# Nanobody replacements against a long-chain-fatty-acid--CoA ligase fragment

This site mixes charged and greasy chemistry. A helix displays a tyrosine among acidic and basic side chains, a nearby strand sets a leucine beside an aspartate, and the surrounding loops carry lysines. A binder has to cover the nonpolar patches without stranding the polar groups between them.

The target is a truncated long-chain-fatty-acid--CoA ligase from Carboxydothermus: MTPREIEDVFYEYAEVLDVAVVGINEPLATENAVAFVVLKDKAYVEKLLEFCRTKLPPRYIPKKIIPVDFIPKTKTGKVLFGELKEKAI

The starting binder is a 119-residue nanobody: QVQLQESGGGLVQAGGSLRLSCAASGILSSLPNMAWYRQTPGKQRERIAIILSTGRTFYVDSVKGRFTISRDDAKNTMYLQMNSLIPEDTAVYYCNLLMLINERYPTFWGRGTQVTVSS

This is the structural model for those sequences.
């Protein structure tokens, strides 16, 4: 699965407003993925993790799900992965 | 300023179909991810479908296979095709833009459109 394919599963959860999956190491399938998520209500982070367990193979479940207020992006909408990776370490 | 207008609701027999429209105005850039919500009296609004700016779509289980979300960015319009309607689909339907403004995701609601499904 690609980071985008994992992000797509997050969008199936109704509380998710925006998401970015970041691989710490290549390839993403190594279980080092971190998901940064904008939730309508941050109290749902644990329920989101439970939802992921029902929808993703265990090796693709993100190591961490980190709720954030927004995902940093360029003016053209590209995710600023450098800023996100610093938060994952 | 962003404005949303939902339309296409009405009274329909169970098993019937409706197509909802959401017209957006006041957008100066490309349209963001967009979603349909519904609300029954005494309950919170719930998201039932989302369409990404890429065109990918996602649905809650209660509407999968029956509802189809789509977008026409040239017309600043999103649609919800609702087939095989059941009385439990009776609600006010709202559209929403999932926009990042000033590091926040503000909520833009229209008046909504009533869908009533009779048995």
């Amino acid at each position: 699965m690609t980071p985008r394919e994992i992000e797509d599963v997050f969008y199936e959860y109704a509380e998710v407003l925006d998401v970015a999956v970041v691989g710490i190491n290549e390839p993403l399938a190594t279980e080092n993925a971190v998901a940064f998520v904008v939730l309508k209500d941050k109290a749902y982070v644990e329920k989101l993790l439970e939802f992921c367990r029902t929808k993703l193979p265990p090796r693709y479940i993100p190591k961490k799900i980190i709720p954030v207020d927004f995902i940093p992006k360029t003016k053209t909408g590209k995710v600023l992965f450098g800023e996100l990776k610093e938060k994952a370490i | 300023q962003v404005q949303l207008q939902e339309s296409g609701g009405g009274l329909v027999q169970a098993g019937g179909s409706l197509r909802l429209s959401c017209a957006a105005s006041g957008i100066l850039s490309s349209l963001p991810n967009m979603a349909w919500y519904r609300q029954t009296p005494g309950k919170q609004r719930e998201r039932i479908a989302i369409i990404l700016s890429t065109g990918r779509t996602f649905y809650v289980d209660s509407v999968k296979g029956r509802f189809t979300i789509s977008r026409d960015d040239a017309k600043n319009t999103m649609y919800l095709q609702m087939n095989s309607l059941i009385p439990e689909d009776t609600a006010v339907y709202y559209c929403n833009l999932l926009m990042l403004i000033n590091e926040r995701y503000p909520t833009f609601w229209g008046r909504g459109t009533q869908v009533t499904v009779s048995s």

All structures and binding effects described here are computed predictions, not measurements. Numbering is sequential along each chain and follows no antibody scheme. Each candidate is compared with the baseline, the best design so far, and its replacements carry forward only if it scores higher.

## L52I and R56Y

With L52I and R56Y in CDR2, predicted binding is sharply reduced. In the baseline, L52 rests against target Y11 and R56 forms a salt bridge with target D8. Tyrosine cannot supply that charge, but the candidate has no reliable pose, and neither replacement can be singled out.

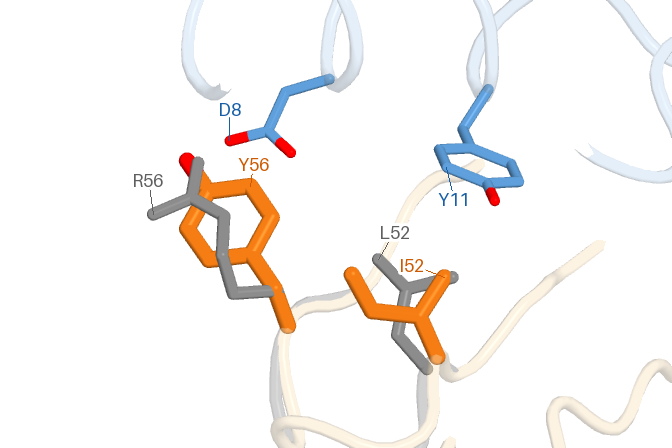
L52I and R56Y are overlaid on the baseline pose near D8 and Y11, with old side chains gray, new ones orange and target residues blue. In every panel, a dashed line is a polar contact in that particular model; the text follows the consensus of the predictions, so the two can differ.

## I50Y and F58N

The CDR2 pair I50Y and F58N scores far below the baseline. Both original residues cover target Y11, and F58 also reaches D8 and E12. No dependable pose emerges; tyrosine may crowd position 50 while asparagine leaves the helix less covered.

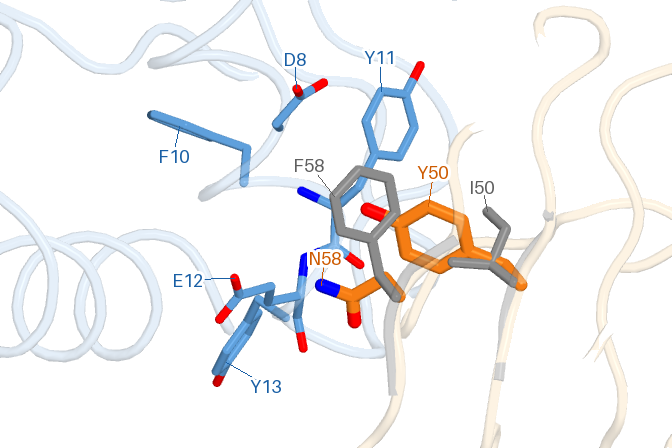
I50Y and F58N are overlaid on the baseline pose near target D8, Y11 and E12.

## L100V and Y105L

Predicted binding is reduced by L100V and Y105L in CDR3. The shorter valine loses L100's contact with target F70. Y105 lies across target L17, D18, V38 and F70 and hydrogen-bonds to D18, whereas leucine keeps only L17. Binder L98 gains contact with L17, which apparently does not compensate.

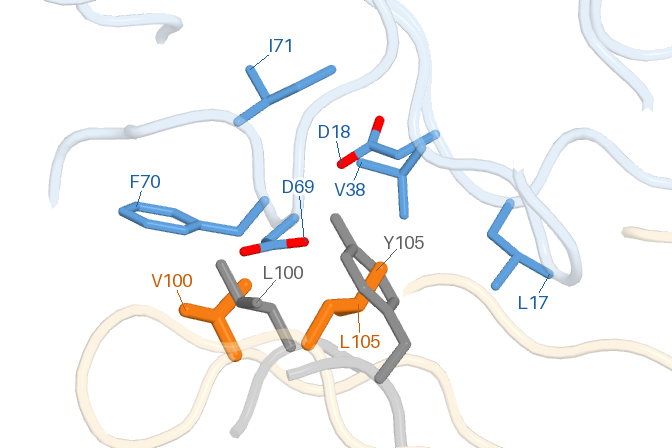
L100V and Y105L are shown with target L17, D18, V38 and F70.

## R56Y and T107E

Combining R56Y in CDR2 with T107E in CDR3 greatly improves predicted binding, and this becomes the baseline. Position 56 trades its salt bridge with target D8 for packing against target R4, a neighbor that plausibly suits a neutral ring better than another positive charge. Position 107 has no steady target contact before or after, so its contribution is unclear.

The pose also shifts. Binder N33 now hydrogen-bonds to target D18 and the backbone of L17, and binder L98 meets L17. Binder L100 lies against target L17, V38 and D69, and binder Y105 against L17 and K40.

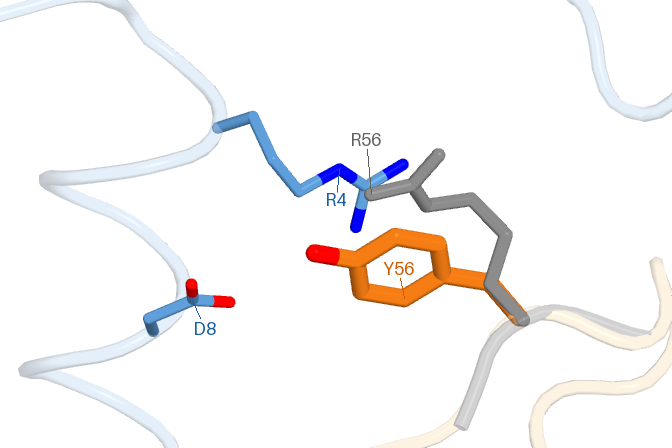
R56Y is shown near target R4 and D8, with the old binder overlaid on the new pose.

## L98F and L100S

A candidate with L98F and L100S in CDR3 scores far below the baseline. Both leucines sit against target L17, and the model cannot confidently place the binder without them. Phenylalanine may be too bulky here, and serine offers little nonpolar surface.

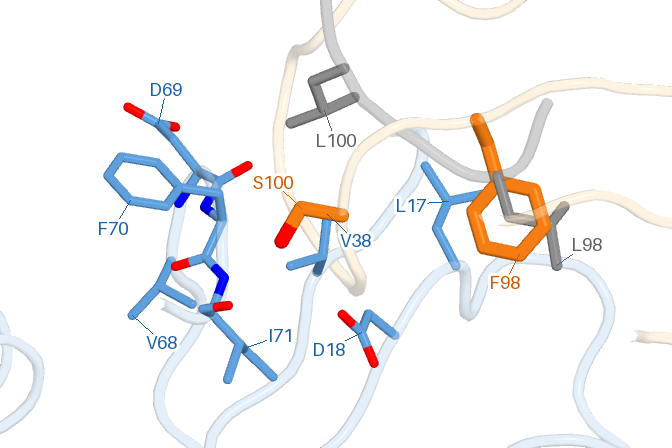
L98F and L100S are overlaid on the baseline pose near target L17, V38 and D69.

## N33P and E103G

N33P in CDR1 and E103G in CDR3 reduce predicted binding greatly. Proline cannot donate N33's hydrogen bonds to target L17 and D18, and only grazes Y11 in a different pose. Glycine removes a negative charge near target D69, but any relief seems outweighed.

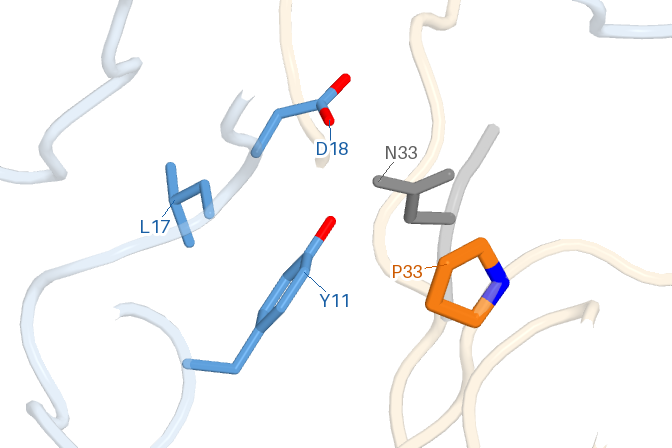
N33P is shown with target Y11, L17 and D18.

## F58H and Y105N

Under F58H and Y105N, predicted binding falls steeply. Histidine keeps contact with target D8 and hydrogen-bonds to E12, but no longer covers Y11. Asparagine loses Y105's contacts with target L17 and K40. Binder E107 gains a salt bridge to K40, yet the new polar contacts appear a poor exchange for aromatic packing.

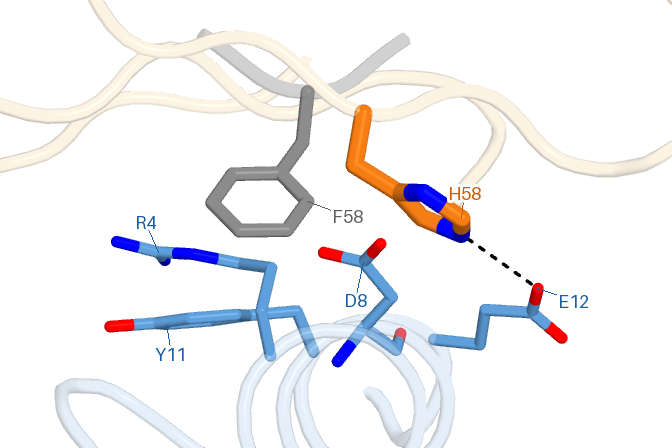
F58H is shown with target D8, Y11 and E12.

## L100M and Y105Q

Together, L100M and Y105Q score far below the baseline and yield no trustworthy pose. The original leucine and tyrosine both lie on target L17. Flexible, unbranched side chains may cover it less well.

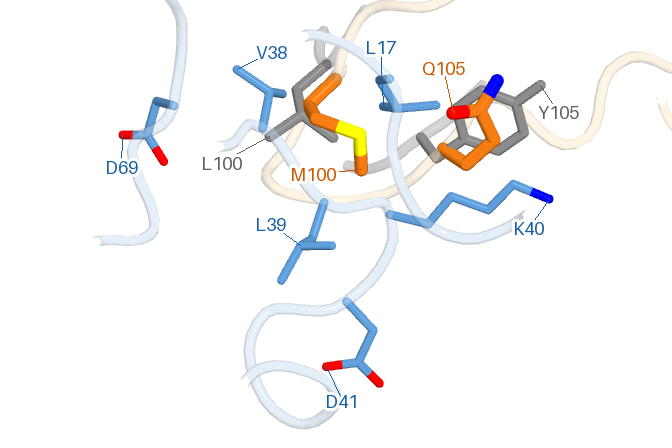
L100M and Y105Q are overlaid on the baseline pose near target L17, V38 and K40.

## N33R and L100N

Predicted binding is much reduced with N33R and L100N, and the pose is unresolved. Arginine could in principle pair with target D18, but is probably too long to reproduce N33's hydrogen bonds. Asparagine at 100 brings a polar amide to the greasy target L17 and V38.

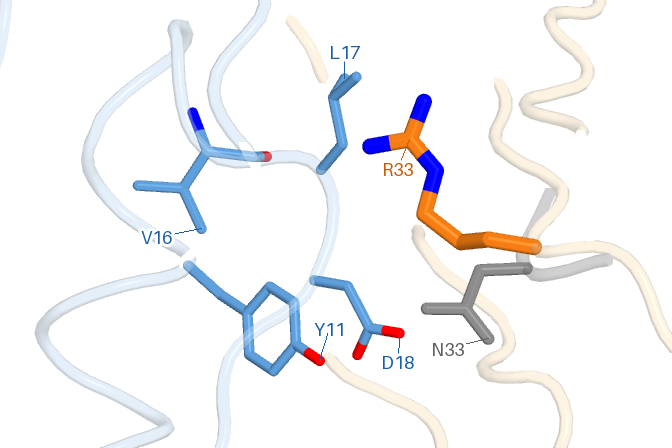
N33R is overlaid on the baseline pose near target L17 and D18.

## Y56M and L100M

The methionine pair Y56M and L100M scores below the baseline. M56 gives up target R4 and only brushes D8, while M100 leaves target L17, V38 and D69 for F70. The pose shifts, restoring some starting contacts but breaking binder N33's hydrogen bonds, which may explain the decline.

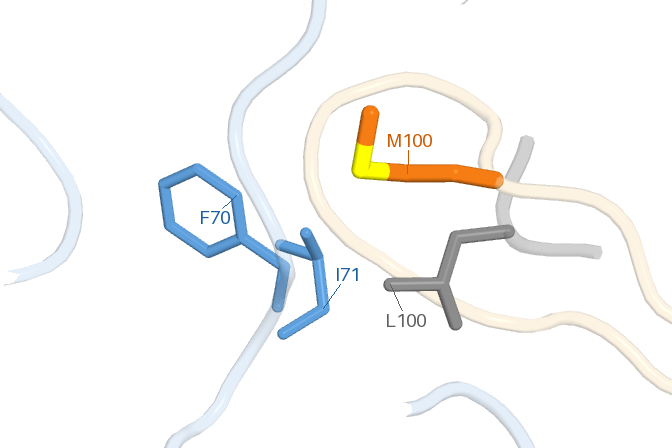
L100M is shown near target F70 and I71, with the old binder overlaid on the new pose.

## L52I and T54D

With L52I and T54D in CDR2, predicted binding is improved, making this the baseline. Isoleucine keeps the contact with target Y11. Where T54 touches target G77, aspartate forms a salt bridge with R4 and lies against K78, a good charge match that may drive the gain. Binder L31 and S53 gain contacts with target T76 and G77 respectively, and binder Y56 hydrogen-bonds to D8.

L52I and R56Y now coexist, so their earlier poor showing apparently depends on the surrounding sequence.

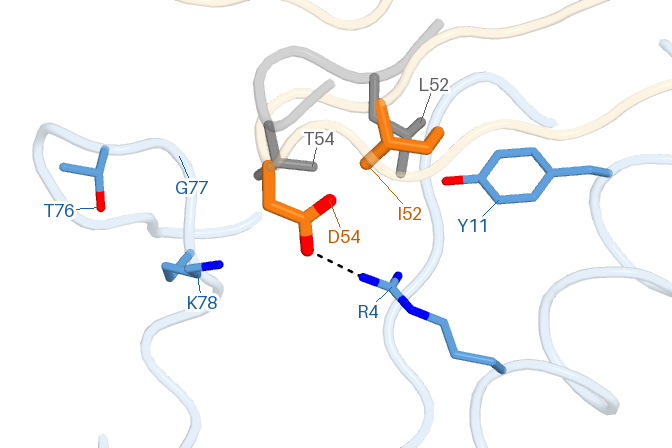
L52I and T54D are shown with target R4, Y11, G77 and K78.

## I52W and S53Q

Enlarging CDR2 through I52W and S53Q reduces predicted binding severely, leaving no credible pose. In the baseline, I52 meets target Y11, and S53 hydrogen-bonds to target K73 and the backbone of G77. Such close approaches may leave little room for larger side chains.

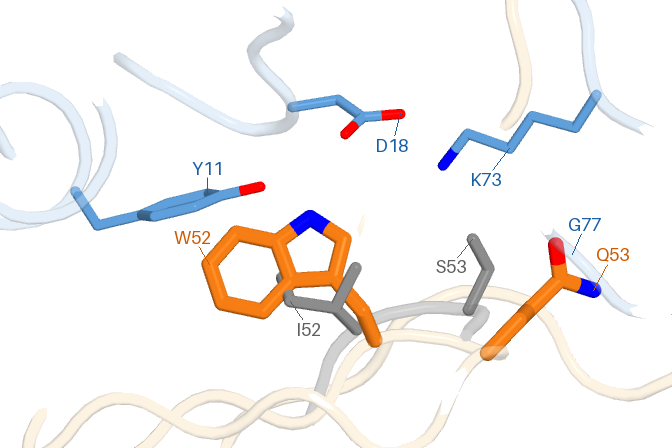
I52W and S53Q are overlaid on the baseline pose near target Y11, K73 and G77.

## I52Y and E103H

The candidate carrying I52Y and E103H scores far below the baseline. Histidine removes the like charge near target D69, but the binder cannot be placed with confidence. As with tryptophan, a ring at 52 may crowd target Y11.

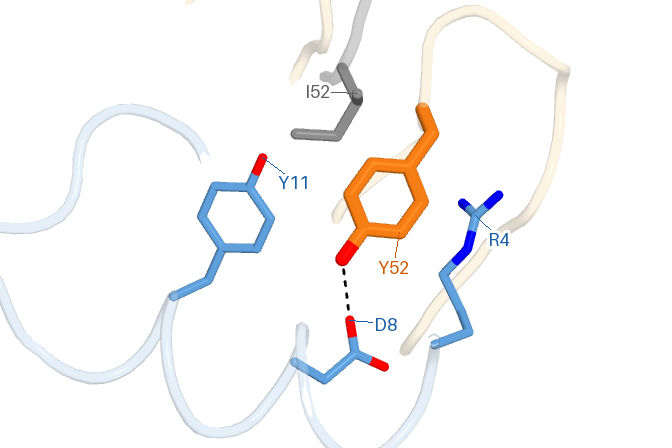
I52Y is shown with target R4, D8 and Y11.

## N33D and L98E

Introducing N33D and L98E brings a large drop in predicted binding and no reliable pose. Aspartate loses the donor group of N33 and would face the like-charged target D18. Glutamate would put a charge where L98 covers target L17.

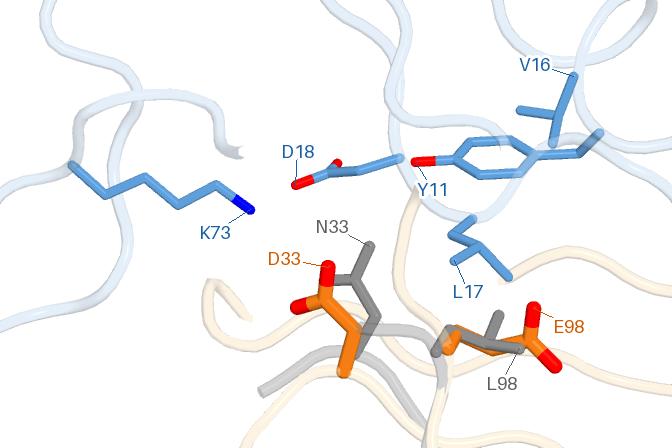
N33D and L98E are overlaid on the baseline pose near target L17 and D18.

## I50L and F58W

I50L with F58W scores far below the baseline, with no convincing pose. Both replacements stay hydrophobic, so the fit of I50 and F58 around target Y11 may depend on shape as well as greasiness.

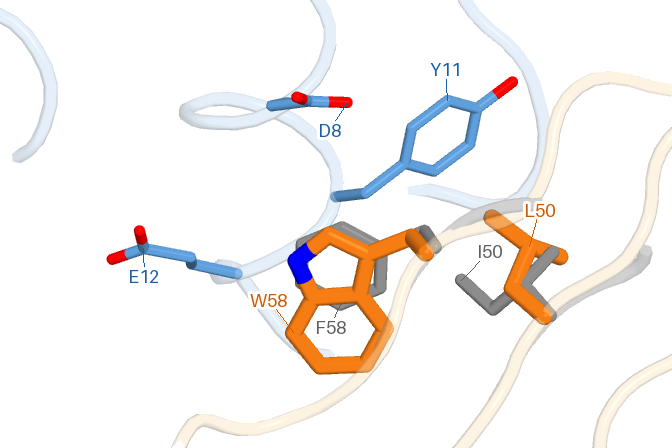
I50L and F58W are overlaid on the baseline pose near target D8, Y11 and E12.

## F58M and L100F

Predicted binding is greatly reduced by F58M and L100F. One removes a flat ring from the target helix, and the other adds a ring beside target L17 and V38. Without a settled pose, the contacts cannot show which matters more.

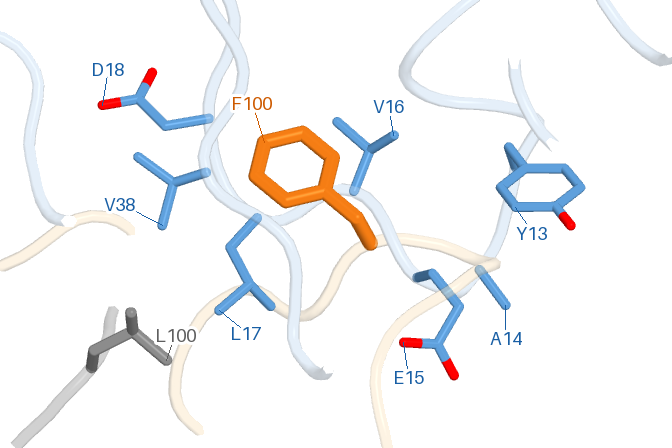
L100F is overlaid on the baseline pose near target L17, D18 and V38.

## D54Y and F58T

The pair D54Y and F58T scores well below the baseline, a large drop. Y54 hydrogen-bonds to target R4 and touches G77, but the salt bridge is gone. T58 keeps target Y11 while losing D8 and E12. Weaker charge pairing and thinner helix coverage probably both contribute.

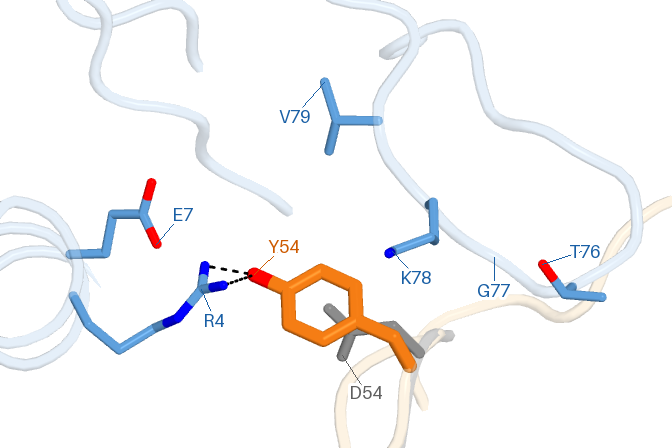
D54Y is shown with target R4, G77 and K78.

## L100D and Y105K

With L100D and Y105K, predicted binding is drastically reduced and the pose is uncertain. Both would put charges over target L17, each near a like charge: aspartate by target D69 and lysine by target K40.

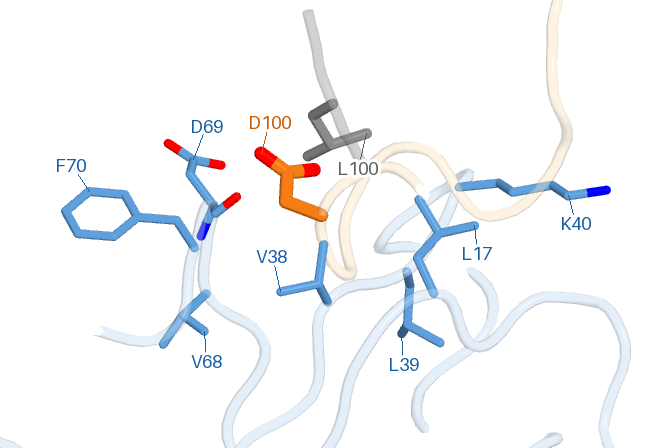
L100D is overlaid on the baseline pose near target L17, V38 and D69.

## The resulting design and what the site favors

The best design carries L52I, T54D, R56Y and T107E. It scores far above the start and has a confidently predicted interface.

Its sequence is: QVQLQESGGGLVQAGGSLRLSCAASGILSSLPNMAWYRQTPGKQRERIAIIISDGYTFYVDSVKGRFTISRDDAKNTMYLQMNSLIPEDTAVYYCNLLMLINERYPEFWGRGTQVTVSS

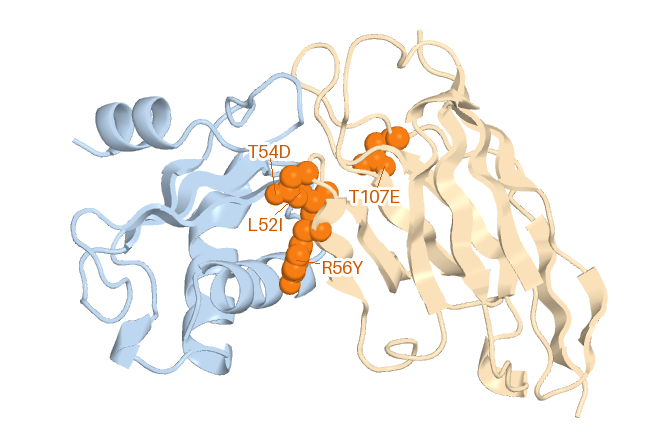
The final complex shows the target in pale blue, the binder in pale orange and the side chains that differ from the start as orange spheres.

Because replacements come in pairs, preferences at single positions are inferences. Along the target helix, the predictions favor binder I50 and a similarly compact aliphatic residue at 52 against Y11, with phenylalanine at 58 spanning D8, Y11 and E12. They favor aspartate at 54 for target R4 and tyrosine at 56 for R4 and D8. Framework R47, never varied, hydrogen-bonds to the target backbone at Y11, Y13 and V16.

Around target L17, they favor leucines at binder 98 and 100 and tyrosine at 105. Small hydrogen-bonding residues suit the edges: binder N33 for target D18 and the L17 backbone, and binder S53 for target K73 and G77.

The predictions argue against larger rings crowding Y11, charged or small polar side chains over L17, and giving up N33's hydrogen bonds. Even replacements that stay hydrophobic often accompany reduced predicted binding, so these patches appear to need the right shape as well as the right chemistry.